Biochemist: The target is a DNA ligase from Alteromonadales, possibly just one domain of it: MKELACPSCQQIMTYQGKFVYQCAACEQGYQAQVHCDQCGDRLELLKACGAVDFFCNQCNEMKSKSSADYRLTPQ

The starting binder is a nanobody: QVQLQESGGGLVQAGGSLRLSCAASGGVSSIAAMAWFRQAPGKAREFAAGIRLGSGSTDYEDSVKGRFTISRDNAKNTMYLQMNSLKPEDTAVYYCAAERGVSVTGRWYEKYVDYWGKGTQVTVSS

Predicted complex (target, then binder):
């Protein structure tokens, strides 16, 4: 899963599964939602052969984990 | 459930200044970021300035950098936009926006906004 920095303190967070991240320093969990880097639409999760990719229905394009924009919401 | 109330708009001559305010009420603890968007006549609503409440970091649209300053008074749950050196092209309805999340790449898409104010008119005459 992509490494994400805490939006408050910038330390790298621990992935906890199901798109949940934890910042140990701030003691704050975050839910990640994955969005298209071009238009901001919520990406559709695609699973194939053990791989995870994303699809933007508005742009009609595949989006990689590295190109997607992650939006962090405090839990 | 979050309610946003803008104030401070009006008519001002080019080169002048205005300060916009946005008071937040209701479920304010759920707000992670706040922003100002603006909509000029005949155009789409576009990002102008944003502030992340956790880090305090700010971003500005290129056309307003150095002239506009976004800030927040945490005790009053109120965000401000100080607009200096105003130009006729700044004429727009300015909307207060609140988001429950933050973009890791610093994006301020309209689609990310969870709560909108009703807007306040700013008119800059030449």
């Amino acid at each position: 899963m992509k490494e994400l920095a805490c939006p408050s303190c910038q330390q790298i967070m621990t992935y906890q599964g199901k798109f949940v991240y934890q910042c140990a320093a701030c003691e704050q969990g975050y839910q990640a939602q994955v969005h298209c880097d071009q238009c901001g639409d919520r990406l559709e999760l695609l699973k194939a052969c053990g791989a995870v990719d994303f699809f933007c229905n508005q742009c009609n394009e595949m989006k990689s984990k590295s190109s997607a924009d992650y939006r962090l919401t405090p839990q | 459930q979050v309610q946003l109330q803008e104030s401070g708009g009006g008519l001002v001559q080019a080169g002048g200044s205005l300060r916009l305010s946005c008071a937040a009420s209701g479920g304010v603890s759920s707000i992670a970021a706040m922003a100002w968007f603006r909509q000029a006549p005949g155009k789409a609503r576009e990002f102008a300035a944003g502030i992340r409440l956790g880090s305090g970091s700010t971003d500005y649209e290129d056309s307003v950098k150095g002239r506009f300053t976004i800030s927040r008074d945490n005790a009053k749950n109120t965000m401000y936009l100080q607009m200096n050196s105003l130009k006729p092209e700044d004429t727009a309805v300015y909307y207060c926006a609140a988001e429950r999340g933050v973009s890791v790449t610093g994006r301020w898409y309209e689609k990310y906004v969870d709560y909108w104010g009703k807007g306040t008119q700013v008119t800059v005459s030449s």

Where do they meet?

Structural biologist: The site centres on the target's strand from Asp69 to Pro74, flanked by His35, the Cys36 to Asp41 loop, and Leu4, Pro7 and Ser8. The nanobody mainly uses CDR3, where Val102 and Val104 pair backbone to backbone with target Leu72 and Tyr70. Numbering is sequential along each chain, with no antibody scheme. All the structures and outcomes here are computed, not measured. Each variant is compared with its parent, the best design so far.

Biochemist: What does S103G do in CDR3?

Structural biologist: It is predicted to be strongly deleterious. Ser103 hydrogen bonds to target Asp69, and with glycine no reliable binding pose emerges. Losing the hydroxyl and loosening the backbone could both contribute.

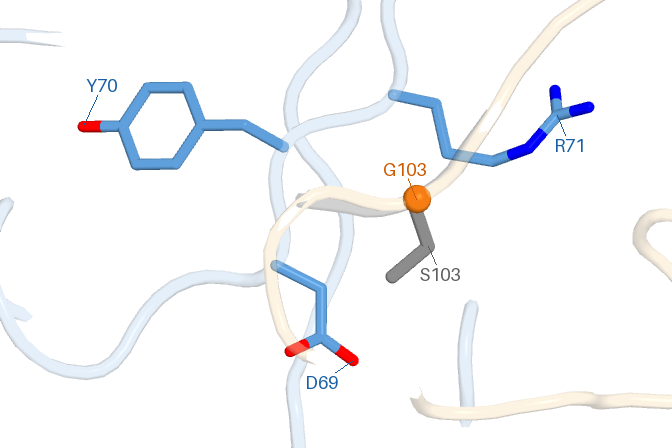
S103G near target Asp69, Tyr70 and Arg71, with the old side chain gray, the new orange and target residues blue. In every panel, a dashed line is a polar contact in that particular model; the text counts only contacts that most of the models share.

Biochemist: How about R100M, G101R, S103N and Y109L together?

Structural biologist: That variant is predicted to bind much more weakly. Met100 makes no consistent contact. Arg101 hydrogen bonds to target Gln33 but puts positive charge beside target Arg71. Asn103 rests against Arg71 without serine's bond to Asp69, and Leu109 loses tyrosine's bond to the target's Asp37 backbone. No single change can be assigned the blame.

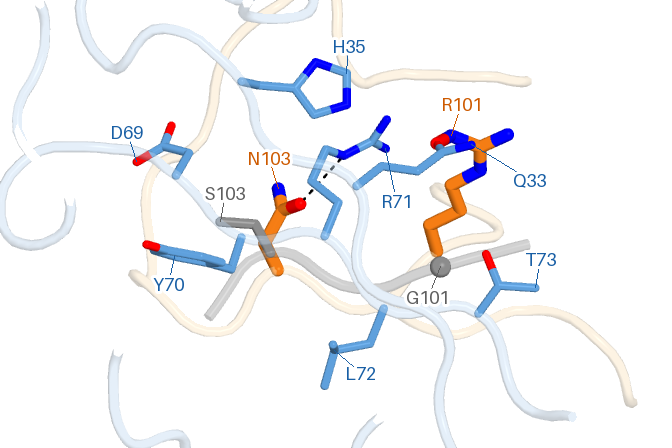
G101R and S103N near target Gln33, Asp69 and Arg71.

Biochemist: And Y109R, farther along CDR3?

Structural biologist: The change is predicted to be beneficial, so it is carried forward. Tyr109 hydrogen bonds to the target's Asp37 backbone and lies against Cys39 and Gly40. Arginine bonds to the backbone of both Asp37 and Gln38, while binder Lys111 gains a bond to the Cys39 backbone. Arginine's several donors probably suit the loop's carbonyls, outweighing some lost contacts at binder Ala32 and Thr105.

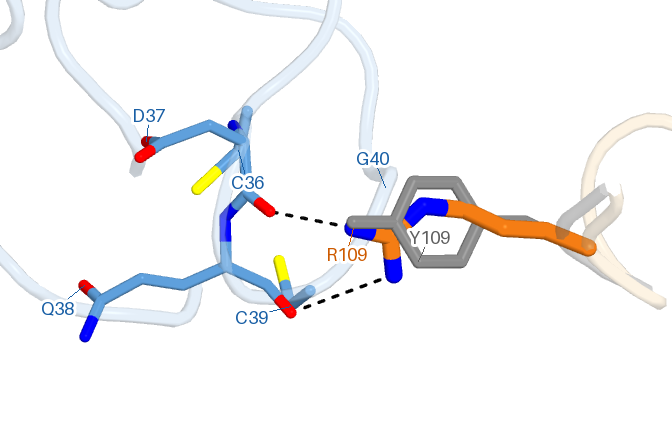
Y109R beside the target loop from Cys36 to Gly40.

Biochemist: What about R100K?

Structural biologist: It is predicted to be neutral, and the parent stays. Both side chains only graze target Leu72, Thr73 and Pro74, so there is little to gain or lose.

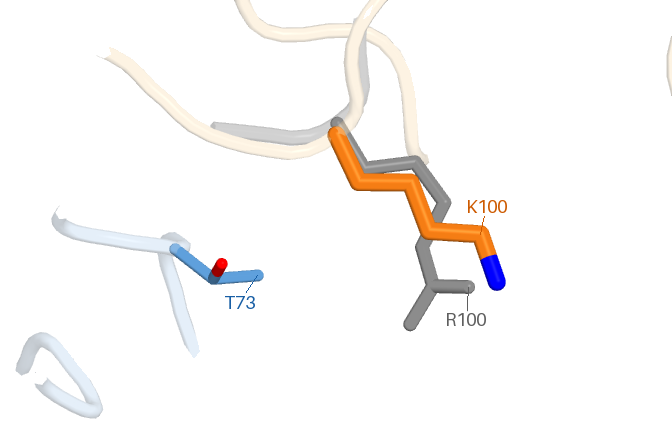
R100K near target Thr73.

Biochemist: Suppose S103A, V104I, R107T and K111R come together.

Structural biologist: Predicted binding is far weaker. Ala103 cannot hydrogen bond to target Asp69, and Thr107 lacks arginine's bond to the Asp37 backbone. Ile104 keeps valine's contacts, and Arg111 keeps the salt bridge to target Asp41. The lost hydrogen bonds are plausible causes, but neither is isolated.

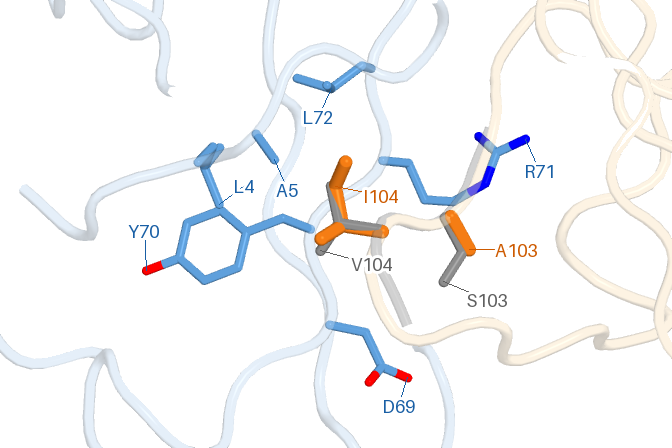
V104I and S103A near target Leu4, Asp69, Tyr70 and Leu72.

Biochemist: Does D114E, at the end of CDR3, make a difference?

Structural biologist: Essentially none is predicted, so it is not kept. Asp114 forms a salt bridge with target Arg71 in the starting design, but hardly reaches it in this parent. The longer glutamate finds no stable partner.

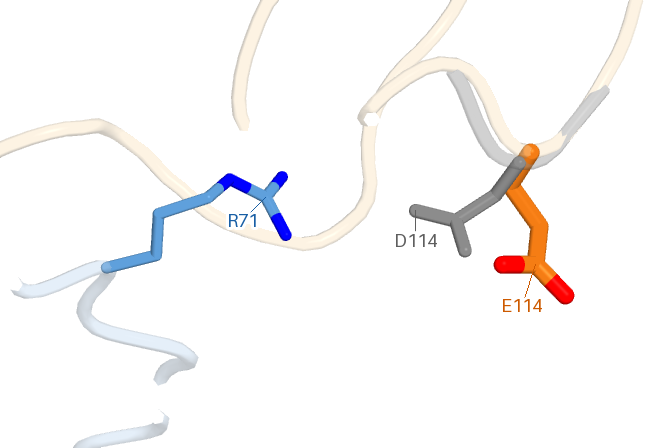
D114E near target Arg71.

Biochemist: What happens with V104L?

Structural biologist: The prediction is neutral, leaving the parent unchanged. Valine sits against target Leu4, Tyr70 and Leu72. Leucine trades the Tyr70 packing for Pro7 while keeping the backbone bond to Tyr70. That preserved strand pairing may matter more than the side chain's exact shape.

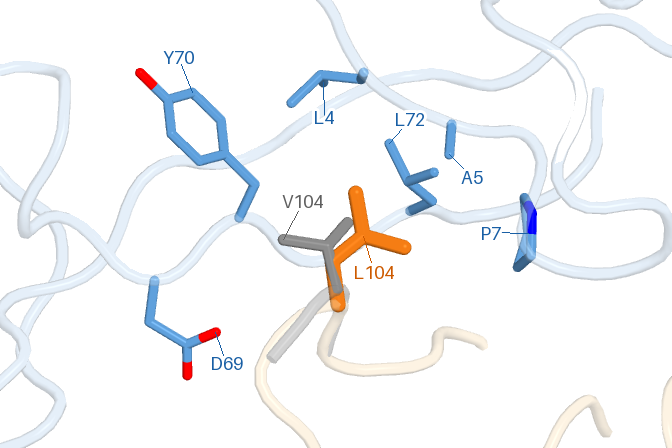
V104L among target Leu4, Pro7, Tyr70 and Leu72.

Biochemist: What of S55T in CDR2, combined with S103V, T105G and Y112N?

Structural biologist: The set is predicted to be highly deleterious, with no convincing pose. In the parent, Ser55 only brushes target Pro7 and Ser8, but Ser103, Thr105 and Tyr112 all hydrogen bond to target Asp69. Removing those hydroxyls together may leave the carboxylate poorly satisfied, though the individual effects cannot be separated.

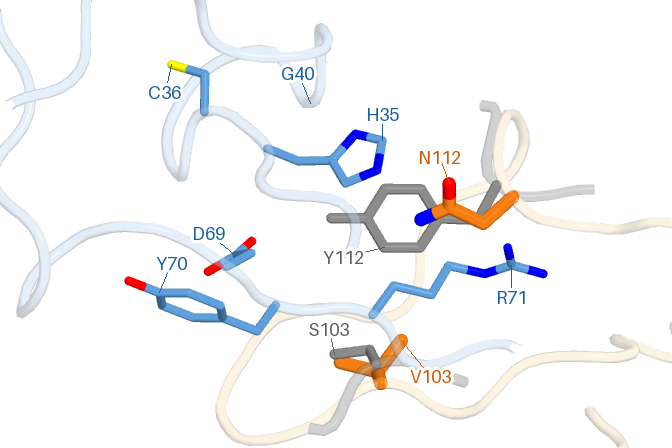
Y112N and S103V near target His35, Asp69 and Arg71.

Biochemist: How does S103G fare with Arg109 now in place?

Structural biologist: It is predicted to bind more weakly than the parent. A pose does form, but the serine's bond to target Asp69 is gone, as is binder Tyr112's backbone bond to target Arg71. Serine seems to help organize its surroundings as well as supplying a hydroxyl.

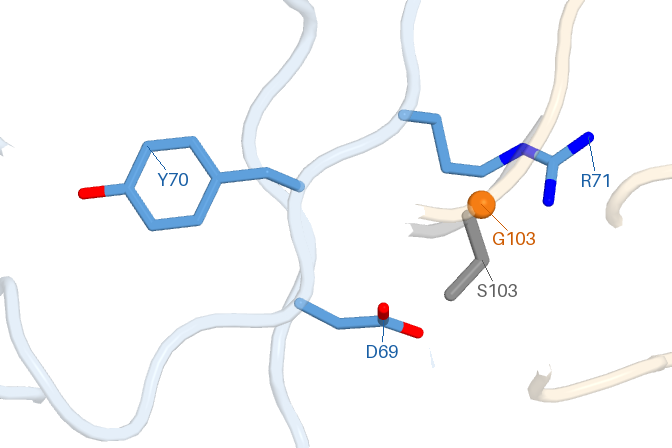
S103G beside target Asp69, Tyr70 and Arg71.

Biochemist: And A32S in CDR1, with V102P, Y112F and D114E?

Structural biologist: Much weaker binding is predicted, and the complex has no dependable pose. Ala32 and Asp114 are marginal contacts in the parent. Proline, however, lacks the backbone NH that Val102 can use to pair with target Leu72, and phenylalanine lacks the hydroxyl Tyr112 offers to Asp69. Either could matter.

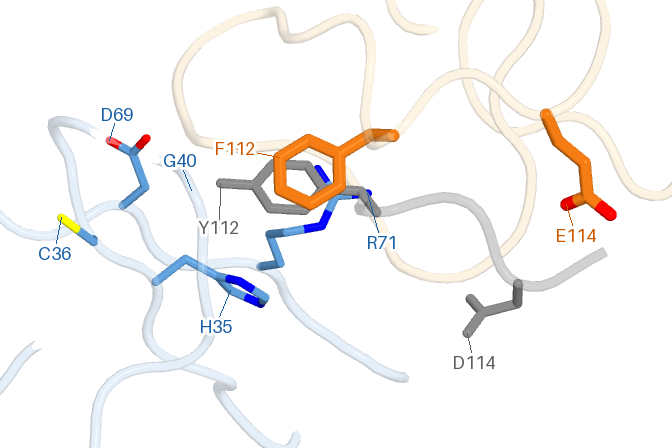
Y112F and D114E near target His35, Asp69 and Arg71.

Biochemist: What does Y112L do alone?

Structural biologist: It is predicted to be deleterious. Tyr112 lies against target His35, Gly40 and Arg71 and hydrogen bonds to Asp69. Leucine retains His35 and Arg71 but loses the other two. Binder Asp114 regains its salt bridge to Arg71, apparently without making up the loss.

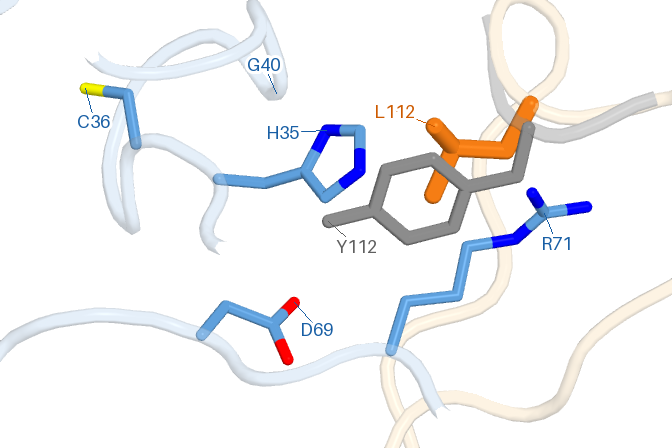
Y112L among target His35, Gly40, Asp69 and Arg71.

Biochemist: How about G101A, early in CDR3?

Structural biologist: This variant is predicted to bind more tightly and becomes the parent. Glycine offers only a backbone hydrogen bond to target Arg71, whereas alanine packs against Arg71 and Thr73. Binder Ala32 and Ser55 also settle against target Pro74 and Ser8. The methyl probably fills a small gap and may steady the loop.

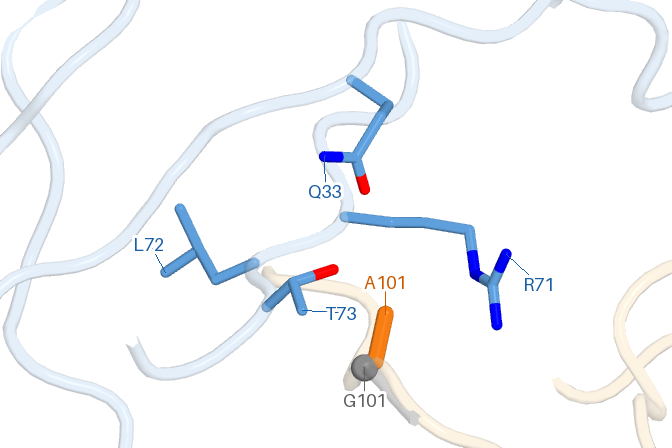
G101A beside target Arg71, Leu72 and Thr73.

Biochemist: And Y112L on this new parent?

Structural biologist: Predicted binding weakens. Of tyrosine's target partners, leucine keeps only Arg71. Binder Ser103 also switches its hydrogen bond from target Asp69 to Arg71, and binder Arg107 lets go of the Asp37 backbone. The tyrosine therefore appears to support neighbouring contacts too.

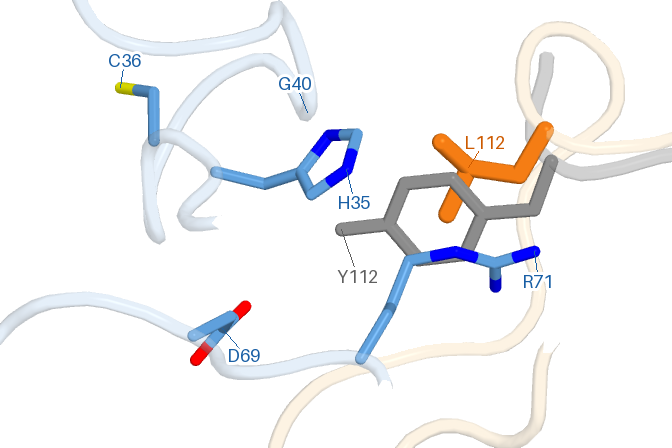
Y112L near target His35, Gly40, Asp69 and Arg71.

Biochemist: What comes of E99G, R100V, V104T and R107Q together?

Structural biologist: The combination is predicted to be beneficial, and all four carry forward. Gly99 gives up a salt bridge to target Arg71, and Val100 remains peripheral. Thr104 keeps the strand pairing and adds hydrogen bonds to target Asp69 and the Tyr70 backbone. Gln107 preserves the bond to the Asp37 backbone and packs against that residue. Binder Gly54 and Ser103 gain bonds to target Ser8 and Arg71. The richer network may explain the gain, but no change can be credited alone.

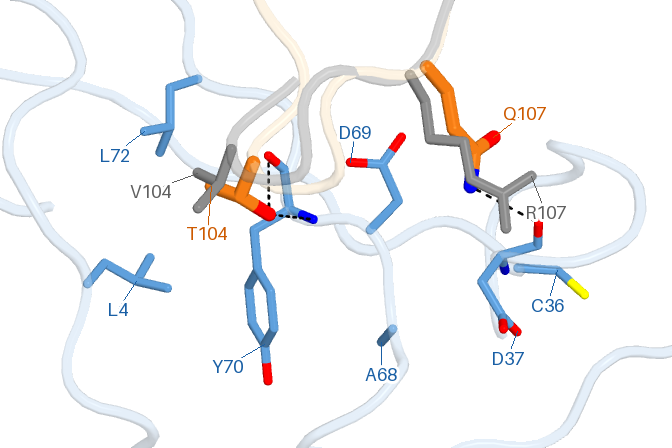
V104T and R107Q near target Asp37, Asp69, Tyr70 and Leu72.

Biochemist: What is the effect of Y112D?

Structural biologist: It is predicted to be strongly deleterious. Aspartate forms a salt bridge with target Arg71, but forfeits tyrosine's packing against His35 and Gly40 and its hydrogen bonds to Asp69 and the Gly40 backbone. One charge pair seems a poor substitute for a ring that bridges the target's strand and loop.

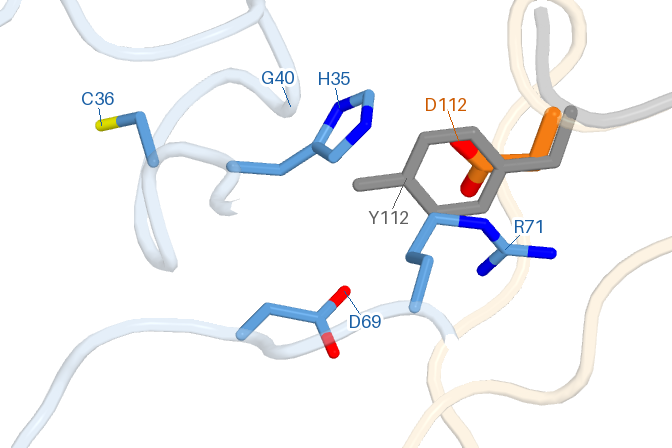
Y112D among target His35, Gly40, Asp69 and Arg71.

Biochemist: And Y112E?

Structural biologist: Binding is predicted to be much weaker, with no trustworthy pose from which to read contacts. Glutamate lacks tyrosine's ring and hydroxyl, and its charge might be unwelcome near target Asp69.

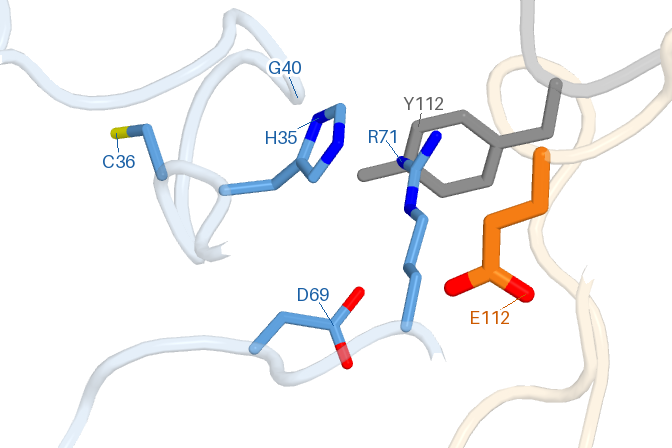
Y112E near target His35, Asp69 and Arg71.

Biochemist: Which design is best overall?

Structural biologist: The one carrying E99G, R100V, G101A, V104T, R107Q and Y109R. Its interface is modelled with confidence, and it is predicted to bind far more tightly than the start: QVQLQESGGGLVQAGGSLRLSCAASGGVSSIAAMAWFRQAPGKAREFAAGIRLGSGSTDYEDSVKGRFTISRDNAKNTMYLQMNSLKPEDTAVYYCAAGVAVSTTGQWREKYVDYWGKGTQVTVSS

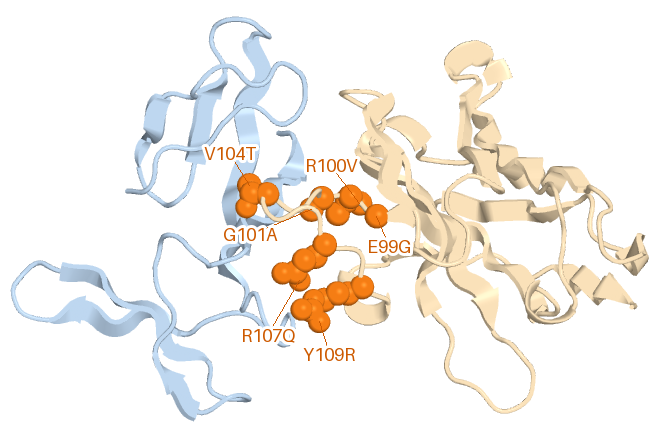
The whole final complex, with the target pale blue, the binder pale orange and side chains that differ from the start as orange spheres.

Biochemist: So what does this target want from a binder?

Structural biologist: The predictions favor a CDR3 that pairs with the target's Tyr70 to Leu72 strand through positions 102 and 104, with a small alanine at 101. Position 104 accommodates valine or leucine, and threonine features in the best design. Target Asp69 is surrounded by hydroxyls from binder Ser103, Thr105 and Tyr112. Of these, Ser103 and Tyr112 have the clearest support, with tyrosine's ring also covering target His35, Gly40 and Arg71.

Along the target's Asp37 to Asp41 loop, the favored pattern is hydrogen bond donors facing the backbone, notably Arg109 alongside Gln107, with Lys111 pairing with Asp41. Binder positions 100 and 114 tolerate conservative swaps, and the Glu99 salt bridge is dispensable in the best design.

The predictions argue against glycine at 103 and against leucine or an acid at 112. Proline at 102 and arginine at 101 also look risky, though each appears only alongside other changes.